Interviewer: The target is the bacteriocin aureocin, from an unclassified Streptomyces.

Target sequence: MLLHGNGLLRGALKLRLFSEEQEKMAWLKLAYALIKAGAKYGTKFSKWVWANKSTIMKWSSAGYTVAEIVLFIARAIGAA

Starting antibody Fv, numbered sequentially along each chain: VH: EVQLVESGGGLVQPGGSLRLSCAASGYTLDGYDTNWVRQAPGKGLEWMGWIDTDPSITIYADSVKGRFTFSLDTSKSTAYLQMNSLRAEDTAVYYCARGEIGTPPLYWGQGTLVTVSS VL: DIQMTQSPSSLSASVGDRVTITCKASQNVDDDVAWYQQKPGKAPKALIYSASNLQSGVPYRFSGSGSGTDFTLTISSLQPEDFATYYCQQYDPTSSTFGQGTKVEIK

Here is the predicted structure of the unmutated complex.
Amino acid sequence: MLLHGNGLLRGALKLRLFSEEQEKMAWLKLAYALIKAGAKYGTKFSKWVWANKSTIMKWSSAGYTVAEIVLFIARAIGAA
Amino acid sequence: EVQLVESGGGLVQPGGSLRLSCAASGYTLDGYDTNWVRQAPGKGLEWMGWIDTDPSITIYADSVKGRFTFSLDTSKSTAYLQMNSLRAEDTAVYYCARGEIGTPPLYWGQGTLVTVSS
Amino acid sequence: DIQMTQSPSSLSASVGDRVTITCKASQNVDDDVAWYQQKPGKAPKALIYSASNLQSGVPYRFSGSGSGTDFTLTISSLQPEDFATYYCQQYDPTSSTFGQGTKVEIK
């Protein structure tokens, strides 16, 4: 709970901005790994990755591997 | 044929600013990573980061973060590198290069020289 | 950041020689390594991507190998046009690094 004065609120804002940068970098690394692993499925696969960040992040947070997520995407685009 | 041509290099004093252009032809900028790479005289290559608009992503190397800004004008098929607060160590040939996420930059421009000297 | 260390920093060779250049990553980079050739006053030219895939239009005497941390560029029979500086690159979308370069000179 961050309900304190300006100093604490500024600290929470700094942590939020740092966390957003970390999430951006983590997402890019995951997207890269998926696109590389799913390269044989072509641009339909890579476009799906970019269009579906929240779904992919949910799968990653649930503990699915890159290989498993590649298969989920391949099924979603009609290639599996 | 994919081509990139850099321009806008020249002599600038320390603390000054300069904007470089990268004119692209043979492809559309959106969906590709426009990379910037520099090479100080007699030295190796230094990656500076990349920009794309589809998806909208900009990544800067730590060495240039805060002082340099990448932008794209897809209607002019041109990428821009805005350099501010220039220092002597920014003296280099600046290249733009086309990549894709998952591949290295495979198509390079000829480079443009920036000299930062008083 | 991932450091890429090339060996040797320079070498002298004759036309027809087999030339081997190595590049070591400070941590695992899978096969995300490219090799470039650069001649004086010119832009780098891509030779190899994904550690071992030959770029279109590059002569077959060029080959790449490796994965993880250890990578090699080989020129099976050096030609006059191959005297240049060669760079490896690891390419992660959030941070990328070039090796310091290997100058291949005529003996």

Designer: All structures and outcomes here are computed predictions, untested by experiment.

Interviewer: The first trial makes three heavy-chain mutations: G to N at position H:31, D to I at H:52 and I to Q at H:101. Only H:I101, in CDR-H3, has steady contacts, against target Y32 and W50. What happens to binding?

Designer: It likely rises sharply, and this becomes the template. H:Q101 lies against Y32 and I35 and hydrogen-bonds to W50, while H:N31 grazes K47 and H:I52 has no steady partner. H:D33 gains a hydrogen bond to Y32 as L:D32, on the light chain, loses one. Better polar pairing may help, though no mutation is isolated.

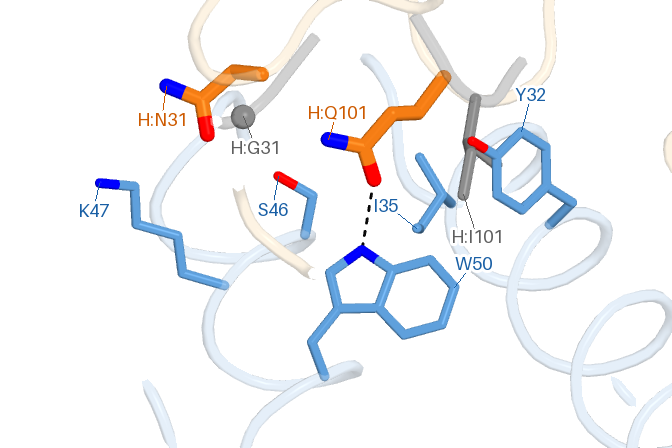
I to Q at H:101 and G to N at H:31 near target Y32, I35, K47 and W50, with old side chains gray, new ones orange and target residues blue. These views use one predicted model apiece and draw its polar contacts as dashes; the text goes by what most predictions agree on, which may be fewer bonds.

Interviewer: What if we go with T to Y at H:58, which grazes K24, and D to E at L:32, CDR-L1's salt bridge to K36?

Designer: Predicted binding gets much weaker. H:Y58 still only grazes K24, and L:E32 loses the bridge. Charge alone seems insufficient; side-chain length may matter too.

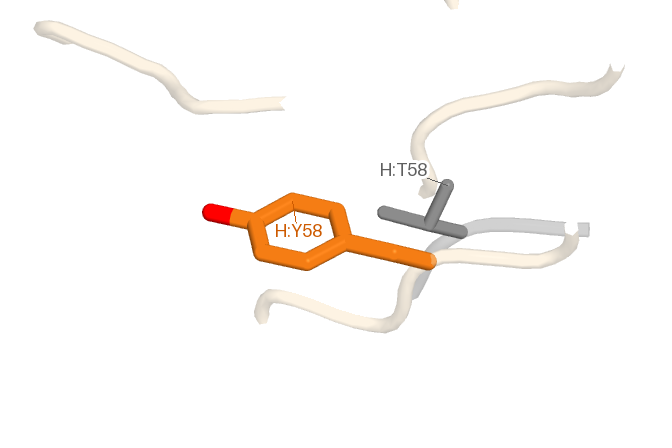
T to Y at H:58, with no target residue close enough to draw.

Interviewer: Take N to P at H:31, G to H at H:102 and D to S at L:32. The first two barely reach the target; the last pairs with K36. Would you expect a destabilised complex?

Designer: Yes, likely so. H:H102 meets I35, K36 and A39, but L:S32 offers K36 only a hydrogen bond. The added packing may not repay the lost charge pair.

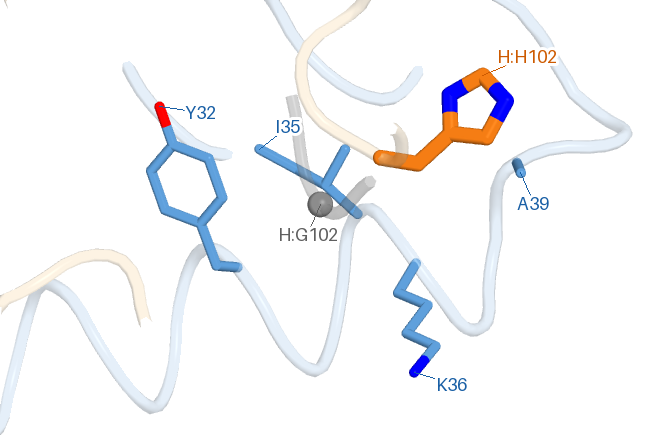
G to H at H:102 beside target Y32, I35, K36 and A39.

Interviewer: Do N to V at H:31, D to I at H:33 and D to Y at L:31 sacrifice strength? The old residues graze K47, hydrogen-bond to Y32 and bridge to K36, respectively.

Designer: Yes, the predicted loss is large. The pose shifts, and although H:V31 meets T43, both aspartate interactions disappear, as does H:Q101's bond to W50. Uncharged, greasy replacements probably suit these polar partners poorly.

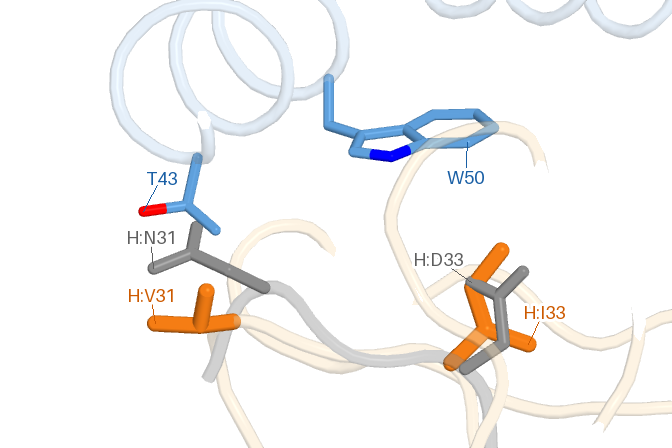
D to I at H:33 and N to V at H:31 near target T43 and W50, with the old binder laid onto the new pose.

Interviewer: What happens with N to D at H:31, D to E at H:33 and Q to Y at H:101? The last two hydrogen-bond to Y32 and W50.

Designer: Binding likely drops steeply. H:D31 gains a salt bridge to K47, but H:E33 barely reaches Y32, and H:Y101 moves to G42 and T43. The original bonds to the aromatic residues appear worth more.

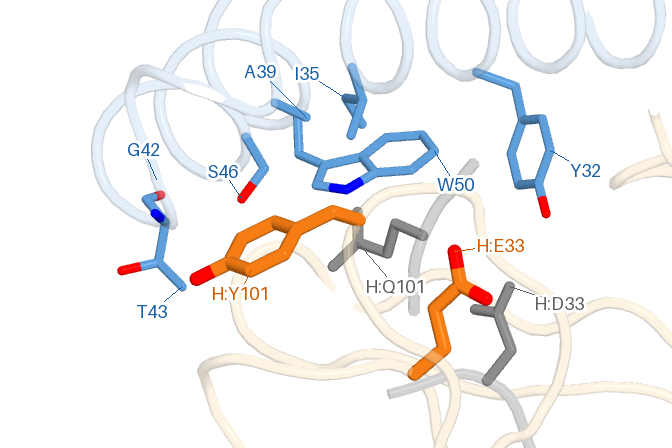
Q to Y at H:101 and D to E at H:33, with target Y32, I35, G42, T43 and W50.

Interviewer: Suppose we go with D to T at H:33, Y32's partner, and I to L at H:57, which rests on L28 and W50 from CDR-H2?

Designer: Modelled binding gets far weaker. H:T33 only brushes Y32, and H:L57 keeps W50 but loses L28. Hydrophobic shape may count alongside the missing hydrogen bond.

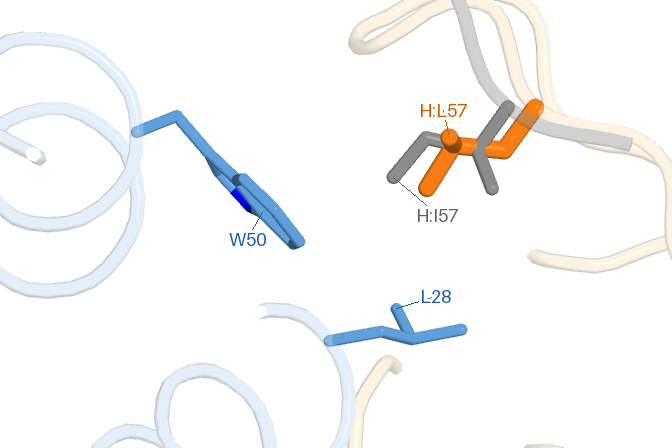
I to L at H:57 beside target L28 and W50.

Interviewer: Would D to A at H:33, Q to A at H:101, G to K at H:102 and D to F at L:32 destabilise the complex? These residues face Y32, I35, W50 and K36.

Designer: Yes, likely severely, and no reliable pose emerges. Removing polar anchors while adding positive charge near K36 is a plausible cause.

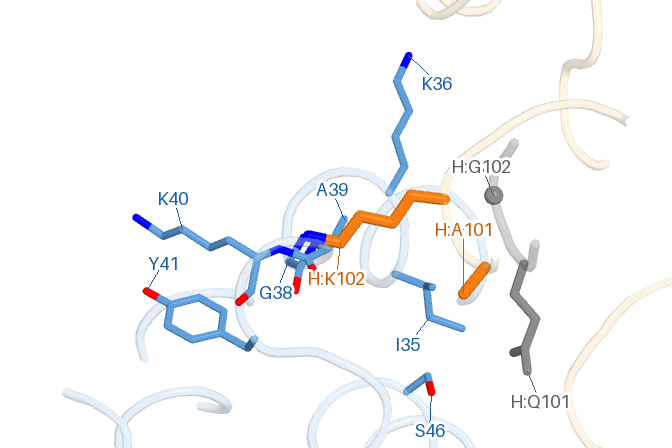
Q to A at H:101 and G to K at H:102 near target I35, K36 and A39, with the variant laid onto the template's pose.

Interviewer: Do N to G at H:31, D to N at H:54 and Q to T at H:101 cost strength? The first two brush K47; the glutamine touches Y32, I35 and W50.

Designer: Yes, a great deal, by prediction. H:T101 keeps those partners, even the W50 bond, but H:D33 loses its bond to Y32. That indirect loss may contribute.

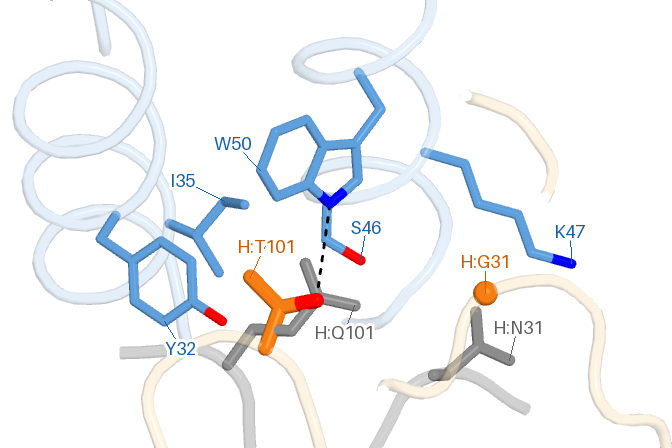
Q to T at H:101 and N to G at H:31, with target Y32, I35, K47 and W50.

Interviewer: What happens with D to A at H:33, I to F at H:57, Q to A at H:101 and D to S at L:92? The heavy-chain residues cover L28, Y32, I35 and W50; L:D92, in CDR-L3, touches K29.

Designer: Binding likely falls a long way. The pose shifts, H:F57 trades L28 for W27 and K53, and L:S92 leaves K29. Alanine side chains cannot hydrogen-bond, which probably loosens the hold on Y32 and W50.

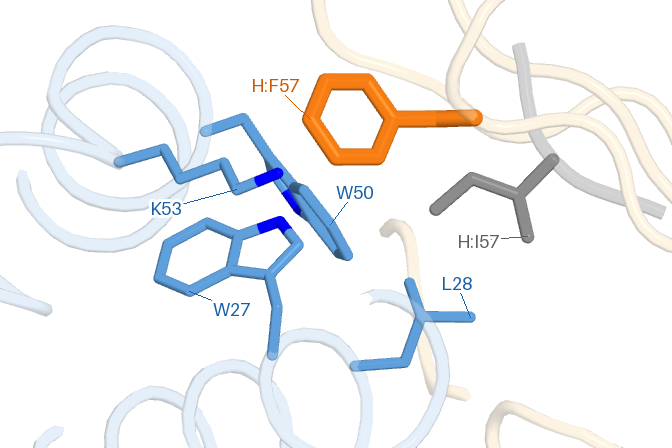
I to F at H:57 among target W27, L28, W50 and K53.

Interviewer: And if we choose N to F at H:31, D to S at H:33, Q to G at H:101 and P to L at H:105? The middle two bond to Y32 and W50, H:N31 grazes K47, and the proline has no steady contact.

Designer: Expected binding is much weaker. H:F31 settles against K47 and W50, but H:S33 and H:G101 disengage. Again, peripheral packing seems a poor substitute.

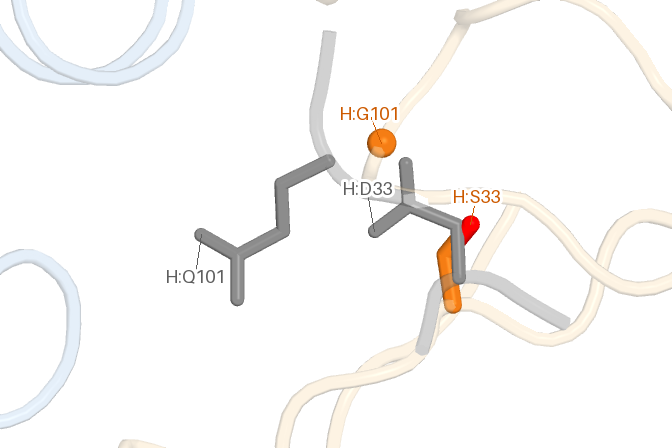
Q to G at H:101 and D to S at H:33, with the old binder laid onto the new pose and no target residue close enough to draw.

Interviewer: Would T to F at H:103 and L to D at H:106 destabilise the complex? Neither old CDR-H3 residue steadily touches the target.

Designer: No, the complex is likely stabilised, and both mutations join the template. H:F103 lies on K36 and A39, while H:D106 stays unengaged. The ring plausibly covers alanine and lysine's hydrocarbon stem without displacing an anchor, though an indirect contribution from H:D106 is possible.

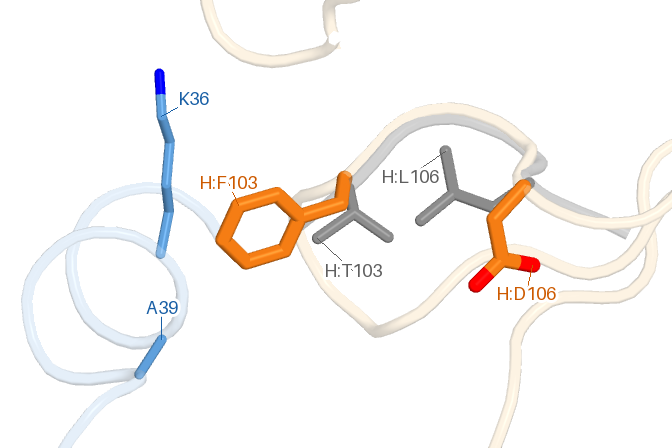
T to F at H:103 and L to D at H:106, with target K36 and A39.

Interviewer: Do D to L at H:33 and W to V at H:50 sacrifice strength? Both touch Y32, and H:W50 also covers L28.

Designer: Yes, predicted strength declines. H:L33 barely meets Y32 and H:V50 loses contact, while H:I59 and L:P93 slip off L28. Valine is probably too small to fill the tryptophan's space.

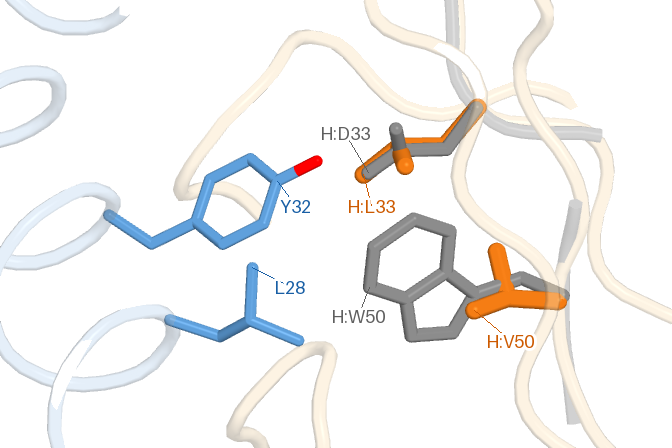
D to L at H:33 and W to V at H:50 near target L28 and Y32.

Interviewer: What happens with I to T at H:57, I to F at H:59 and D to Y at L:92? The isoleucines cover M25, L28 and target W50; the aspartate grazes K29.

Designer: Binding likely goes down markedly. H:T57 keeps only L28, H:F59 only M25, and L:Y92 has no steady partner. Isoleucine seems better shaped to span this hydrophobic patch.

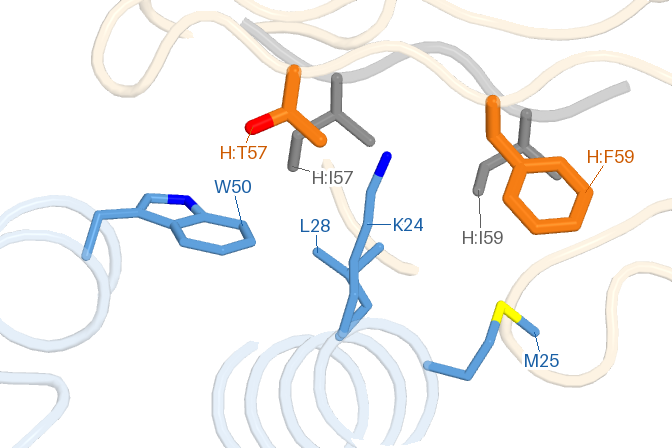
I to T at H:57 and I to F at H:59, with target K24, M25, L28 and W50.

Interviewer: How about D to W at H:33, P to Q at H:55 and P to R at L:93? They currently touch Y32, target W50, and L28 plus Y32, respectively.

Designer: Predicted binding weakens greatly. The pose shifts: H:W33 leans on Y32 without the hydrogen bond, H:Q55 bonds to target W50's backbone, and L:R93 barely reaches Y32. Larger side chains may disrupt the fit around L28.

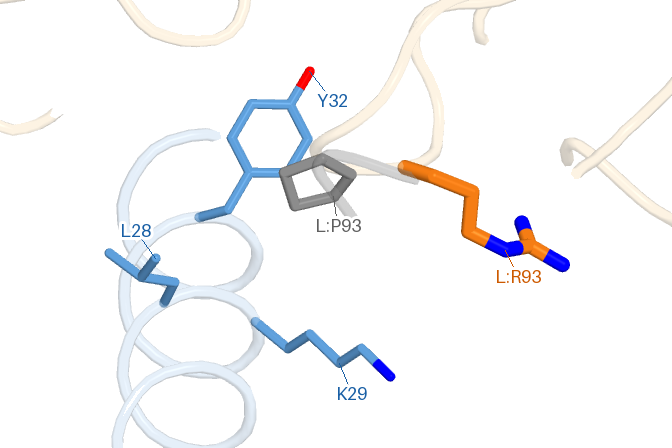
P to R at L:93 near target L28, K29 and Y32.

Interviewer: Would T to S at H:53, S to P at H:56, G to S at H:99 and V to L at L:33 destabilise the complex? All are loop residues without steady target contact.

Designer: No, it is likely stabilised, so all four enter the template. The new residues make no steady contact either, leaving the gain unexplained. Proline and the loss of glycine might stiffen the loops.

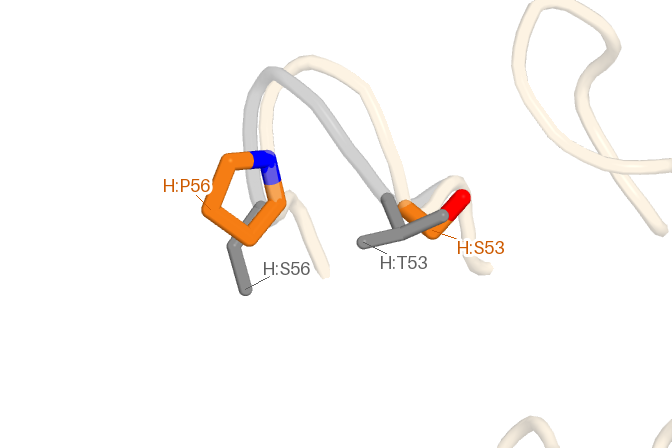
T to S at H:53 and S to P at H:56, with no target residue close enough to draw.

Interviewer: Do D to Y at H:33, P to G at H:55 and P to G at L:93 give up strength? These residues hold Y32, target W50 and L28.

Designer: Yes, the predicted loss is heavy, with no trustworthy pose. Glycine removes proline's rigidity and packing surface, and tyrosine may crowd Y32.

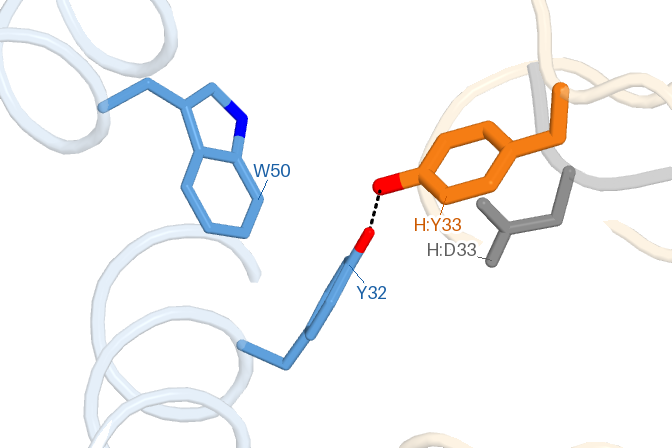
D to Y at H:33 near target Y32 and W50.

Interviewer: What happens with G to Y at H:102, P to A at L:93 and T to L at L:94? The glycine brushes Y32 and K36; the CDR-L3 pair covers M25, L28, K29 and Y32.

Designer: Binding likely drops sharply. H:Y102 reaches K36 and A39, but the pose shifts, L:A93 barely meets Y32, L:L94 loses M25, and H:D33 leaves Y32. Added bulk may push the anchors out of register.

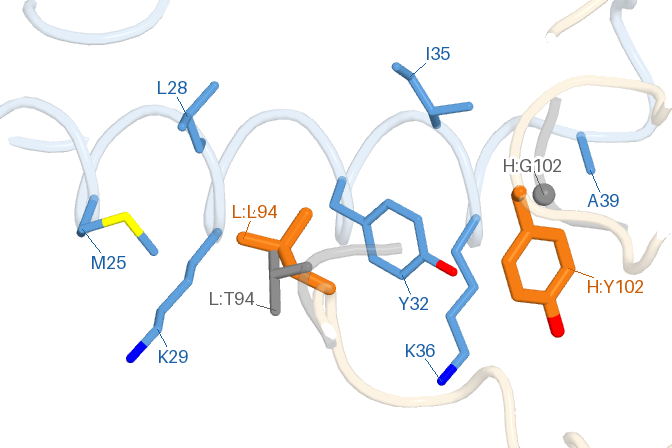
T to L at L:94 and G to Y at H:102 along target M25, L28, K29, Y32, K36 and A39, with the old binder laid onto the new pose.

Interviewer: Which design comes out best?

Designer: The template carrying the mutations from trials 1, 11 and 15. It has a confidently modelled interface and is predicted to bind far better than the start.

Final sequence: VH: EVQLVESGGGLVQPGGSLRLSCAASGYTLDNYDTNWVRQAPGKGLEWMGWIISDPPITIYADSVKGRFTFSLDTSKSTAYLQMNSLRAEDTAVYYCARSEQGFPPDYWGQGTLVTVSS VL: DIQMTQSPSSLSASVGDRVTITCKASQNVDDDLAWYQQKPGKAPKALIYSASNLQSGVPYRFSGSGSGTDFTLTISSLQPEDFATYYCQQYDPTSSTFGQGTKVEIK

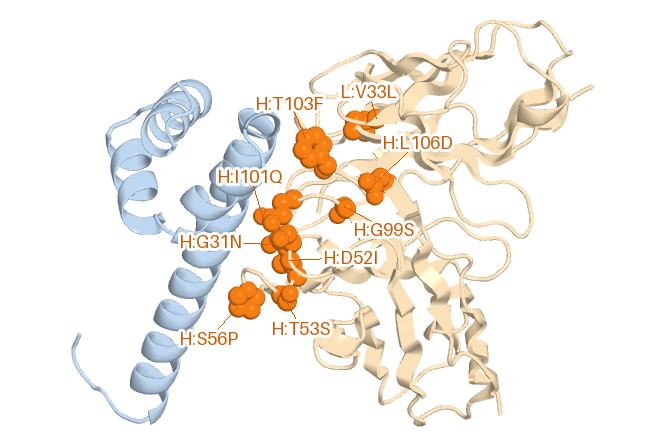
The whole final complex, with the target pale blue, the binder pale orange and side chains that differ from the start as orange spheres.

Interviewer: So what does this target want?

Designer: The predictions favor precisely placed hydrogen-bonding side chains at its aromatic residues: H:D33 for Y32, and H:Q101 for W50. Around them, they favor close packing over M25, L28, Y32 and W50, from aromatic H:W50, branched H:I57, H:I59 and L:T94, and rigid H:P55 and L:P93. The lysines suit aspartates, L:D31 and L:D32 for K36 and L:D92 for K29, with H:F103's ring covering K36 and A39.

Since mutations came in groups, individual roles remain inferences. Still, the predictions argue against replacing H:D33, H:Q101 or L:D32, even conservatively, against enlarging H:G102, and against gaining contacts at the edge at the expense of those in the centre.